# Reading an antibody interface, mutant by mutant

We began with an antibody Fv modelled against the helices and neighbouring loops of an HMA domain-containing protein from a Porphyromonadaceae bacterium.

The target: MQKSIYHIEKMDCPSEEQLIRMKLEPMEGIQSLVFDLPGRTLEVYHTADADAILSALETLQLQSTRGGGFHHCRERGVPHIAVG

The starting design: VH: QVQLQQPGAELVKPGASVKLSCKASGYDFTYSIMHWVKQRPGRGLEWIGRIIPFNGRTAYNEKFKSKATLTVDKPSSTAYMALSSLTSADSAVYYCARDPLFGPVAMDYWGQGTTLTVSS VL: QAVVTQESALTTSPGETVTLTCRSSTGAVTGGDLANWVQEKPDHLFTGLIGGTSKRVPGVPARFSGSLIGDKAALTITGGQTEDEAIYFCALHDSGLWVFGGGTKLTVL

In silico complex, binder last:
Amino acid sequence: MQKSIYHIEKMDCPSEEQLIRMKLEPMEGIQSLVFDLPGRTLEVYHTADADAILSALETLQLQSTRGGGFHHCRERGVPHIAVG
Amino acid sequence: QVQLQQPGAELVKPGASVKLSCKASGYDFTYSIMHWVKQRPGRGLEWIGRIIPFNGRTAYNEKFKSKATLTVDKPSSTAYMALSSLTSADSAVYYCARDPLFGPVAMDYWGQGTTLTVSS
Amino acid sequence: QAVVTQESALTTSPGETVTLTCRSSTGAVTGGDLANWVQEKPDHLFTGLIGGTSKRVPGVPARFSGSLIGDKAALTITGGQTEDEAIYFCALHDSGLWVFGGGTKLTVL
């Protein structure tokens, strides 16, 4: 069981989360997905090849890379920052 | 019951433009991907590009970036490919192919193809 | 742009097992290439068989299987039937783009 972290630059609203879930959840070797929309990151718990997961994400053209990052919602000019 | 309906034939003159259609039914068109593929005799298949109806995002084979433009009309569940500045090299059969989005399969159902003839 | 290469033609017999291969000019084919296999029958009847290297499209007969063998993607037809006579294309993915192989004409005699 591995954990991989992906940065998905265009994952800024729940609708993109829906696309990603539809793409990845049926794949063999995907255990669970943890979304952080503010951080534009996706944690994947998996036995599948991490590069195959990245490639599947790339088919969605959301500017996916392996690693972490910072985010914006798709609506421009209004950044939202949650402070705990 | 997934169906992709394409016109069977189009006849156009060199230098003109054409807009090929692909009407989808039997599945959720918005949450899917539509691919377009060119087939010429003896040349196999060439992937032209694809479009995601949900957000309109496209990707193109570099060879076709200046030739093809992909669009969708979500209310009618129809994908379109516009081809510009037509030459005899554009004479081919053009297919749309569905990517159901879920899982790793990219092109499960195909249209019957539109035979485009560019005739001087 | 990668060149995807397949056998141009193969011949098999009913009941035999045949394996078609798909190689990339840029290196070994891996799970990250998301290999897809598509069947073309007359007249221009295309159907998807396999994607993501090994995932069978629902409704595709179990005699079709996909795998990686060495540096190549492979489509294996176990116990081939006369109706399997067709052209088989593979497609490989890289960075949001797809490239088709040249296709393999499978003859079943």
């Amino acid at each position: 069981m591995q954990k991989s972290i992906y940065h998905i630059e265009k994952m800024d609203c729940p609708s993109e989360e829906q696309l990603i879930r539809m793409k990845l959840e049926p794949m063999e070797g995907i255990q669970s997905l943890v979304f952080d929309l503010p951080g534009r990151t996706l944690e994947v718990y998996h036995t599948a090849d991490a590069d195959a997961i990245l490639s599947a994400l790339e088919t969605l053209q959301l500017q996916s890379t392996r690693g972490g990052g910072f985010h914006h919602c798709r609506e421009r000019g209004v950044p939202h920052i949650a402070v705990g | 019951q997934v169906q992709l309906q394409q016109p069977g034939a189009e006849l156009v003159k060199p230098g003109a433009s054409v807009k090929l259609s692909c009407k989808a039914s039997g599945y959720d068109f918005t949450y899917s991907i539509m691919h377009w593929v060119k087939q010429r005799p003896g040349r196999g298949l060439e992937w032209i590009g694809r479009i995601i109806p949900f957000n309109g995002r496209t990707a193109y084979n570099e060879k076709f970036k200046s030739k093809a433009t992909l669009t969708v009309d979500k209310p009618s569940s129809t994908a379109y490919m516009a081809l510009s500045s037509l030459t005899s090299a554009d004479s081919a059969v053009y297919y749309c192919a569905r990517d159901p989005l879920f899982g790793p399969v990219a092109m499960d159902y195909w249209g019957q193809g539109t035979t485009l003839t560019v005739s001087s | 742009q990668a060149v995807v290469t397949q056998e141009s033609a193969l011949t098999t017999s009913p009941g035999e097992t045949v394996t078609l291969t798909c190689r990339s000019s840029t290196g070994a084919v891996t799970g990250g290439d998301l290999a897809n296999w598509v069947q073309e029958k007359p007249d221009h009847l295309f159907t998807g068989l396999i994607g993501g290297t090994s995932k069978r499209v629902p409704g595709v007969p179990a005699r079709f299987s996909g795998s990686l063998i060495g540096d190549k993607a492979a489509l294996t037809i176990t116990g081939g039937q006369t109706e399997d006579e067709a052209i088989y294309f593979c497609a490989l993915h890289d960075s949001g783009l797809w490239v088709f192989g040249g296709g393999t004409k499978l003859t079943v005699l």

I number each chain sequentially and label binder residues heavy or light; unlabelled residues belong to the target. Heavy Tyr31, heavy Phe54 and heavy Leu101 gathered around Leu19 on one helix, while light Leu34 and light His93 met Ser55 on another. Every structure and every change in binding here came from computation, not measurement.

## 1. Heavy F102W and light G32K

Heavy Phe102 rested on Pro26, and the backbone of light Gly32 hydrogen-bonded to Ser55. As I saw it, this pair was a predicted gain for binding, and it became the running best. Both contacts survived, light Lys32 reached Asp51, and light His93 gained a hydrogen bond to Ser55. A broader ring or a complementary charge may have helped, but neither was tested alone.

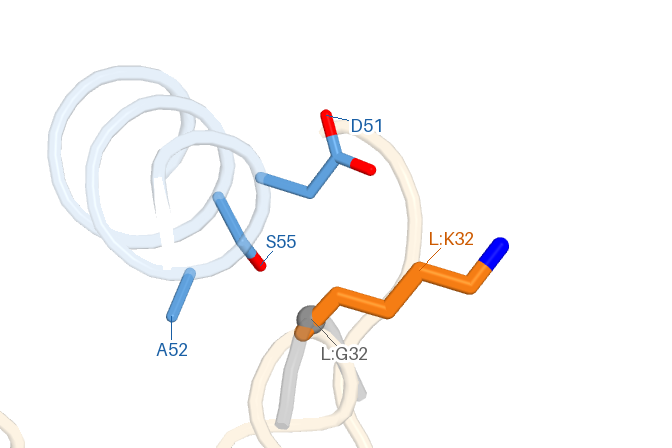
Light G32K beside Asp51, Ala52 and Ser55, with the old residue gray, the new orange and the target blue. Throughout, dashed lines are the polar contacts of just the one model drawn; only those that persist from model to model count as bonds in the text.

## 2. Heavy Y31H and light G96I

Heavy Tyr31 lay across Gln18, Leu19 and Met22; light Gly96 grazed Glu58 and Gln61. Once these mutations were in the sequence, predicted affinity was lower. Light Ile96 met Gln61, but heavy His31 kept only Met22. Perhaps the smaller ring covered the helix too poorly, though either mutation could have been responsible.

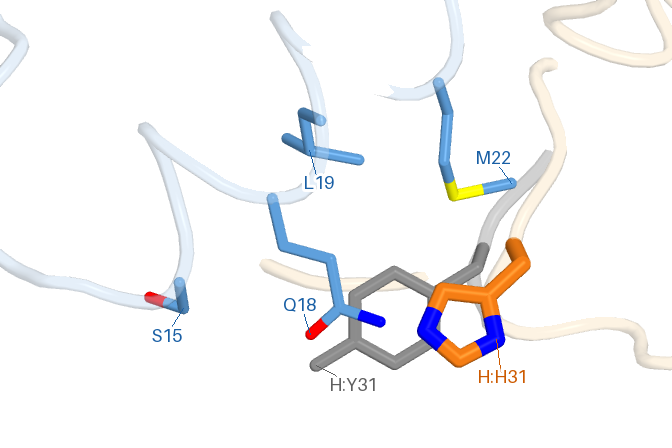
Heavy Y31H beside Ser15, Gln18, Leu19 and Met22.

## 3. Light L34Y

Light Leu34, in CDR-L1, sat against Ser55 and Ala56. If tyrosine took its place, binding was expected to weaken sharply. No reliable pose emerged, so I could only suspect that the ring was too bulky for this spot on the helix.

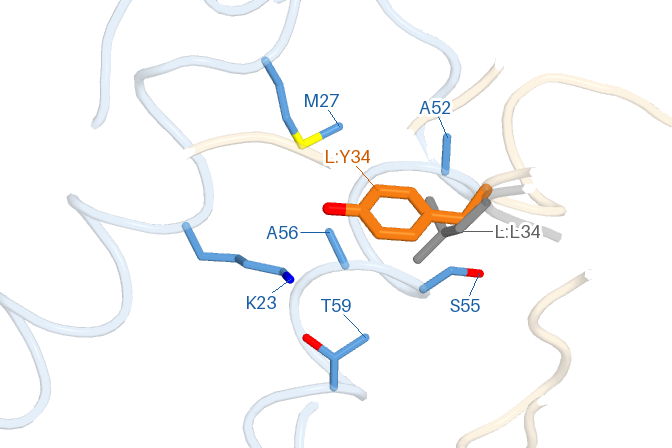
Light L34Y near Lys23, Ser55, Ala56 and Thr59.

## 4. Heavy Y31V and light L34Y

Here heavy Tyr31, on Gln18, Leu19 and Met22, changed together with light Leu34, on Ser55 and Ala56. I read the prediction as a large loss for binding. Again the pose was uncertain. Light L34Y had been very costly alone, so we learned little about the valine.

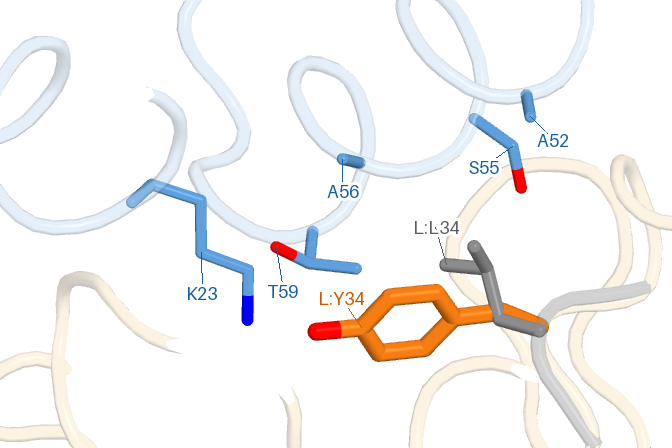
Light L34Y laid onto the earlier design's pose, near Ser55, Ala56 and Thr59.

## 5. Heavy L101V

Now to CDR-H3, where heavy Leu101 touched Met22. With valine in the sequence, computed affinity was higher, giving a new running best. Heavy Val101 contacted both Met22 and Lys23, heavy Gly103 added a backbone hydrogen bond to Met22, and heavy Pro104 reached Met27. The shorter side chain probably let the loop settle closer.

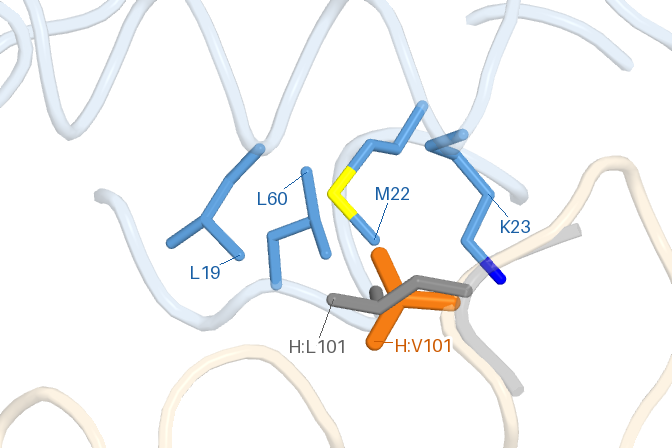
Heavy L101V among Leu19, Met22, Lys23 and Leu60.

## 6. Heavy Y31F

Heavy Tyr31 now hydrogen-bonded to Ser15 while covering Gln18, Leu19 and Met22. If phenylalanine was introduced, binding was predicted to stay about the same, so the running best kept tyrosine. The new ring touched Ser15, Leu19 and Met22 without the hydrogen bond, suggesting that the hydroxyl added little.

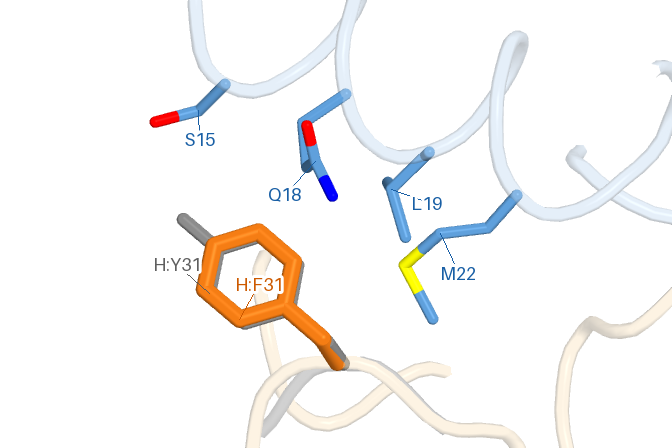
Heavy Y31F against Ser15, Gln18, Leu19 and Met22.

## 7. Heavy I52Y, heavy R57K and light G96E

Heavy Ile52 touched Leu60, heavy Arg57 lay against Gln61 and the like-charged Lys10, and light Gly96 brushed Glu58. To my eye, the trio was a large loss for modelled binding. Heavy Tyr52 kept Leu60, but heavy Lys57 and light Glu96 only skimmed Gln61, and heavy Tyr31 left Gln18 and Met22. Added bulk, or an acid near Glu58, may have unsettled the fit.

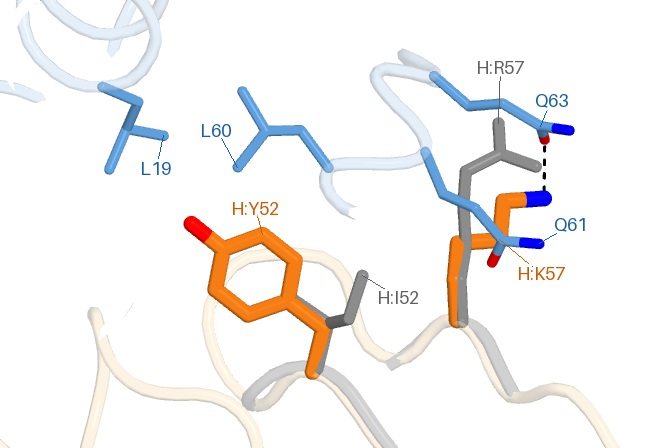
Heavy I52Y and R57K near Leu19, Leu60 and Gln61, with the old binder laid onto the new pose.

## 8. Heavy I52S, light S54H and light H93A

Heavy Ile52 rested on Leu60, and light Ser54 had no lasting contact. Light His93 hydrogen-bonded to Ser55 and touched Glu58 and Thr59. Once all three mutations were in, predicted affinity was higher, and they were carried forward.

Neither heavy Ser52 nor light Ala93 held the target, and light His54 merely grazed Glu28. However, heavy Ile33 took over Leu60, and heavy Arg50 gained a hydrogen bond to the Glu58 backbone. Smaller side chains may have made room for their neighbours, though I couldn't credit any single mutation.

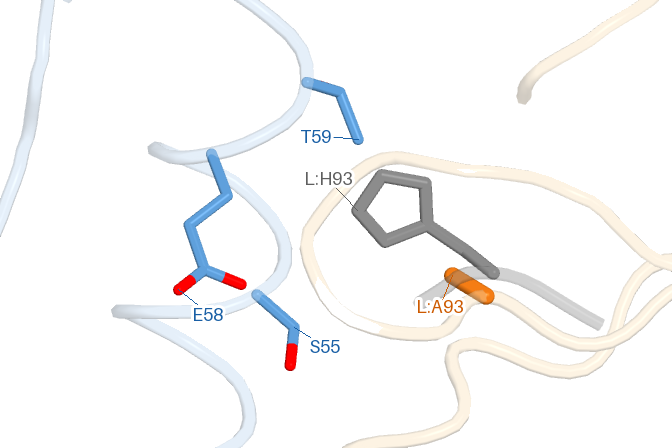
Light H93A beside Ser55, Glu58 and Thr59.

## 9. Light G31R and light G96D

Light Gly31 lightly touched Ala52, as light Gly96 did Glu58 and Thr59. If these charges were introduced, binding was expected to weaken greatly. There was no dependable pose to explain why; crowding or repulsion from Glu58 were my guesses.

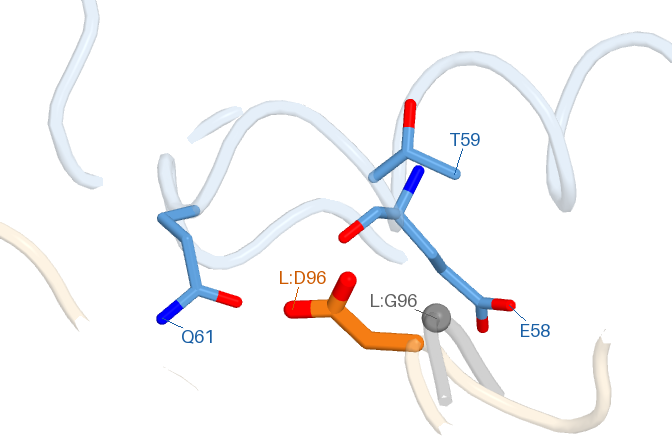
Light G96D laid onto the earlier design's pose, near Glu58, Thr59 and Gln61.

## 10. Light L34F and light K55A

Light Leu34 leaned on the target's Ser55, while light Lys55 hydrogen-bonded to the Pro26 backbone. The way I saw it, this was a severe predicted loss for binding. The mutant could not be placed with confidence. A ring at light position 34 was again suspect, although removing the lysine may also have mattered.

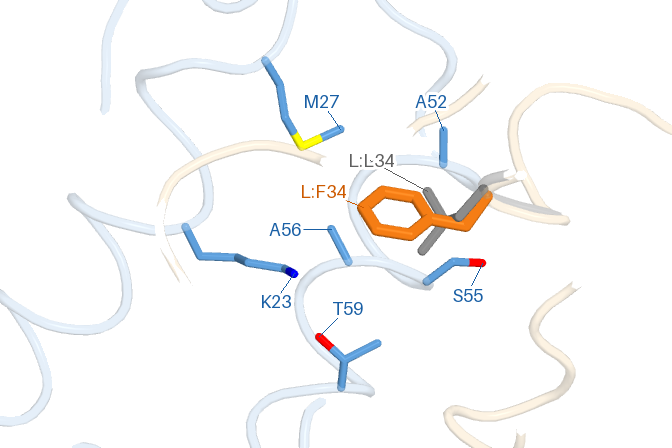
Light L34F laid onto the earlier design's pose, near Ser55, Ala56 and Thr59.

## 11. Heavy R50M and light G31S

Heavy Arg50 hydrogen-bonded to Gln61 and the backbones of Glu58 and Thr59; light Gly31 just reached Ala52. With both mutations in place, computed affinity rose, and this mutant became the running best. Heavy Met50 lay against Gln61, light Ser31 hydrogen-bonded to Asp49, and the backbone of light Gly96 bonded to Gln61. Burying a charge is costly, so methionine may have been the cheaper fit, but the serine could equally explain the gain.

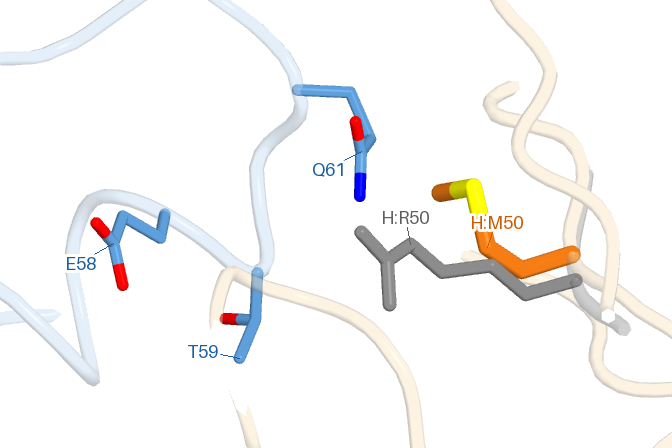
Heavy R50M beside Glu58, Thr59 and Gln61.

## 12. Heavy F54Y and light G96Y

Heavy Phe54 covered Ser15, Glu16 and Leu19, and light Gly96 had its backbone bond to Gln61. If both became tyrosine, binding was predicted to weaken. Heavy Tyr54 added a hydrogen bond to Glu16, but light Tyr96 traded the Gln61 bond for contact with Glu58 and Thr59, and heavy Ile33 lost Leu60. The disturbance around that target loop may have outweighed the additions.

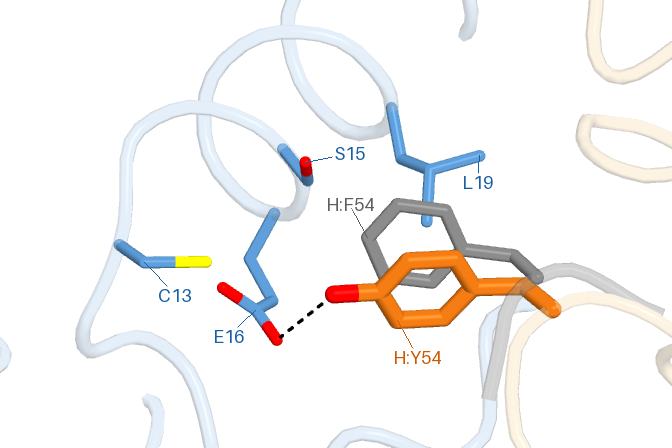
Heavy F54Y beside Cys13, Ser15, Glu16 and Leu19.

## 13. Light L34F and light S95D

Light Leu34 sat on Ser55 and Ala56, and light Ser95 brushed Glu58. I took this pair as a large loss for modelled binding. Light Phe34 extended to Thr59, which light Trp98 lost, and light Asp95 put a negative charge beside Glu58. Crowding and repulsion were both plausible.

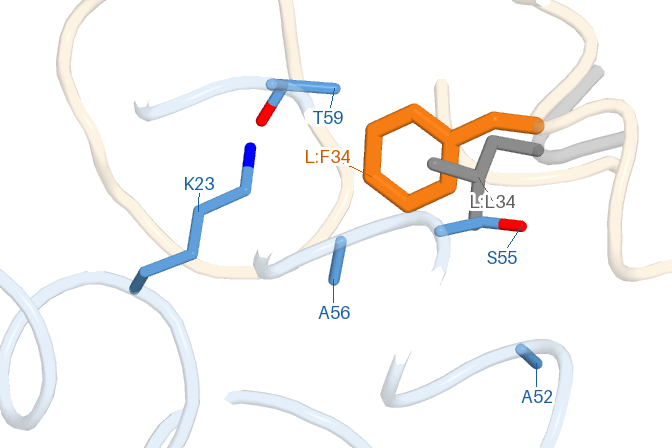
Light L34F near Lys23, Ser55, Ala56 and Thr59.

## 14. Light S31R and light L34P

Light Ser31 bonded to Asp49, while light Leu34 held Ser55 and Ala56. Once these mutations were in, predicted affinity was far lower. The antibody sat differently, with light Pro34 over at Glu58 and Gln61 and light Arg31 lacking a steady partner. Losing the original CDR-L1 anchors probably contributed.

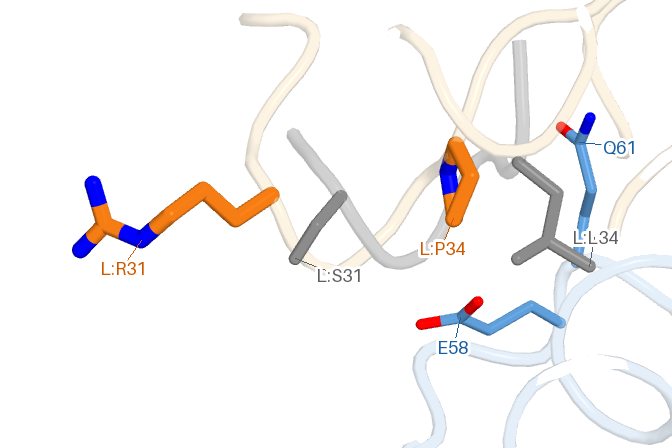
Light L34P and S31R with Glu58 and Gln61, the old binder laid onto the new pose.

## 15. Light S95T

Light Ser95 scarcely met Glu58. If threonine replaced it, binding was expected to stay about the same, and the running best stood. The contact remained marginal, so the extra methyl group presumably had little to do.

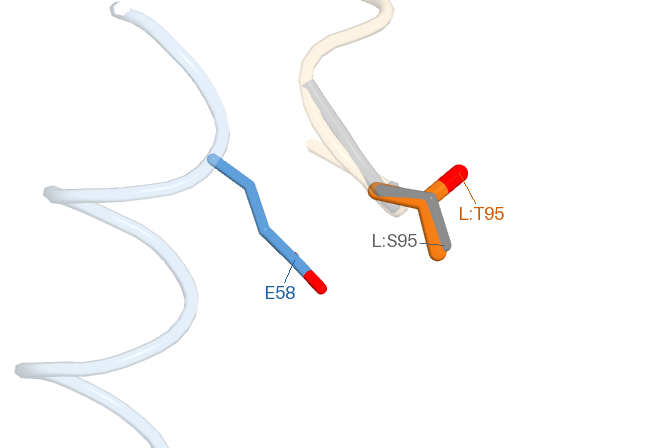
Light S95T beside Glu58.

## 16. Light L34Y

This mutation returned on the newer running best, where light Leu34 still touched Ser55 and Ala56. In my reading, it was a large predicted loss for binding. Light Tyr34 hydrogen-bonded to Lys23 and touched Ala56 and Thr59. Meanwhile, light Trp98 lost Thr59, light Lys55 lost Pro26, and heavy Arg57 lost Gln61. The ring seemed to win its contacts at the expense of the wider interface.

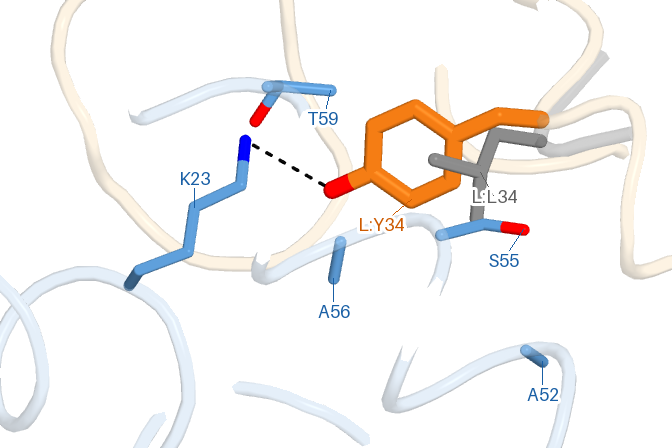
Light L34Y among Lys23, Ala52, Ser55, Ala56 and Thr59.

## The final design and its lessons

The best design overall was mutant 11: VH: QVQLQQPGAELVKPGASVKLSCKASGYDFTYSIMHWVKQRPGRGLEWIGMISPFNGRTAYNEKFKSKATLTVDKPSSTAYMALSSLTSADSAVYYCARDPVWGPVAMDYWGQGTTLTVSS VL: QAVVTQESALTTSPGETVTLTCRSSTGAVTSKDLANWVQEKPDHLFTGLIGGTHKRVPGVPARFSGSLIGDKAALTITGGQTEDEAIYFCALADSGLWVFGGGTKLTVL

It carried heavy R50M, I52S, L101V and F102W with light G31S, G32K, S54H and H93A. Its interface was confidently modelled, and its predicted binding was far better than at the start.

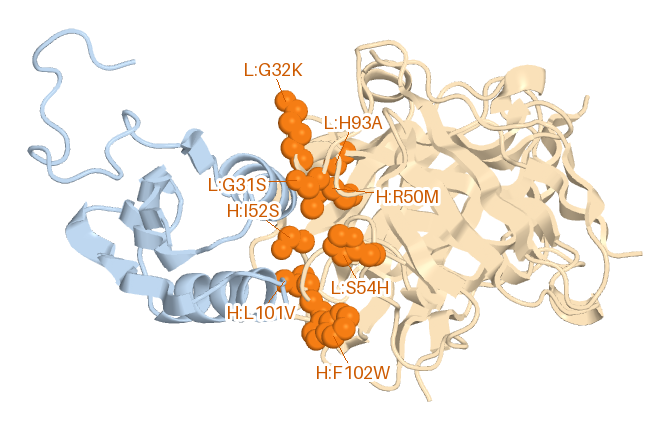
The final complex, with the target pale blue, the binder pale orange and the changed side chains as orange spheres.

So what did this target want? Along the stretch from Ser15 to Pro26, the predictions favored hydrophobic cover: tyrosine or phenylalanine at heavy 31, rings at heavy 54 and 102, and a compact valine at heavy 101, with heavy Gly103 bonding to Lys23. Around Thr59, Leu60 and Gln61, they favored a design with heavy Ile33, heavy Met50 and light Trp98 in contact and small residues at heavy 52 and light 93. Light Ser31 and light Lys32 complemented Asp49 and Asp51. Of the retained mutations, only heavy L101V was tested alone.

The predictions argued against arginine at light 31, acids near Glu58 and replacing light Gly96, though these always came with other mutations. Their clearest warning concerned light 34: every mutant with tyrosine, phenylalanine or proline there fared far worse, so they favored keeping leucine.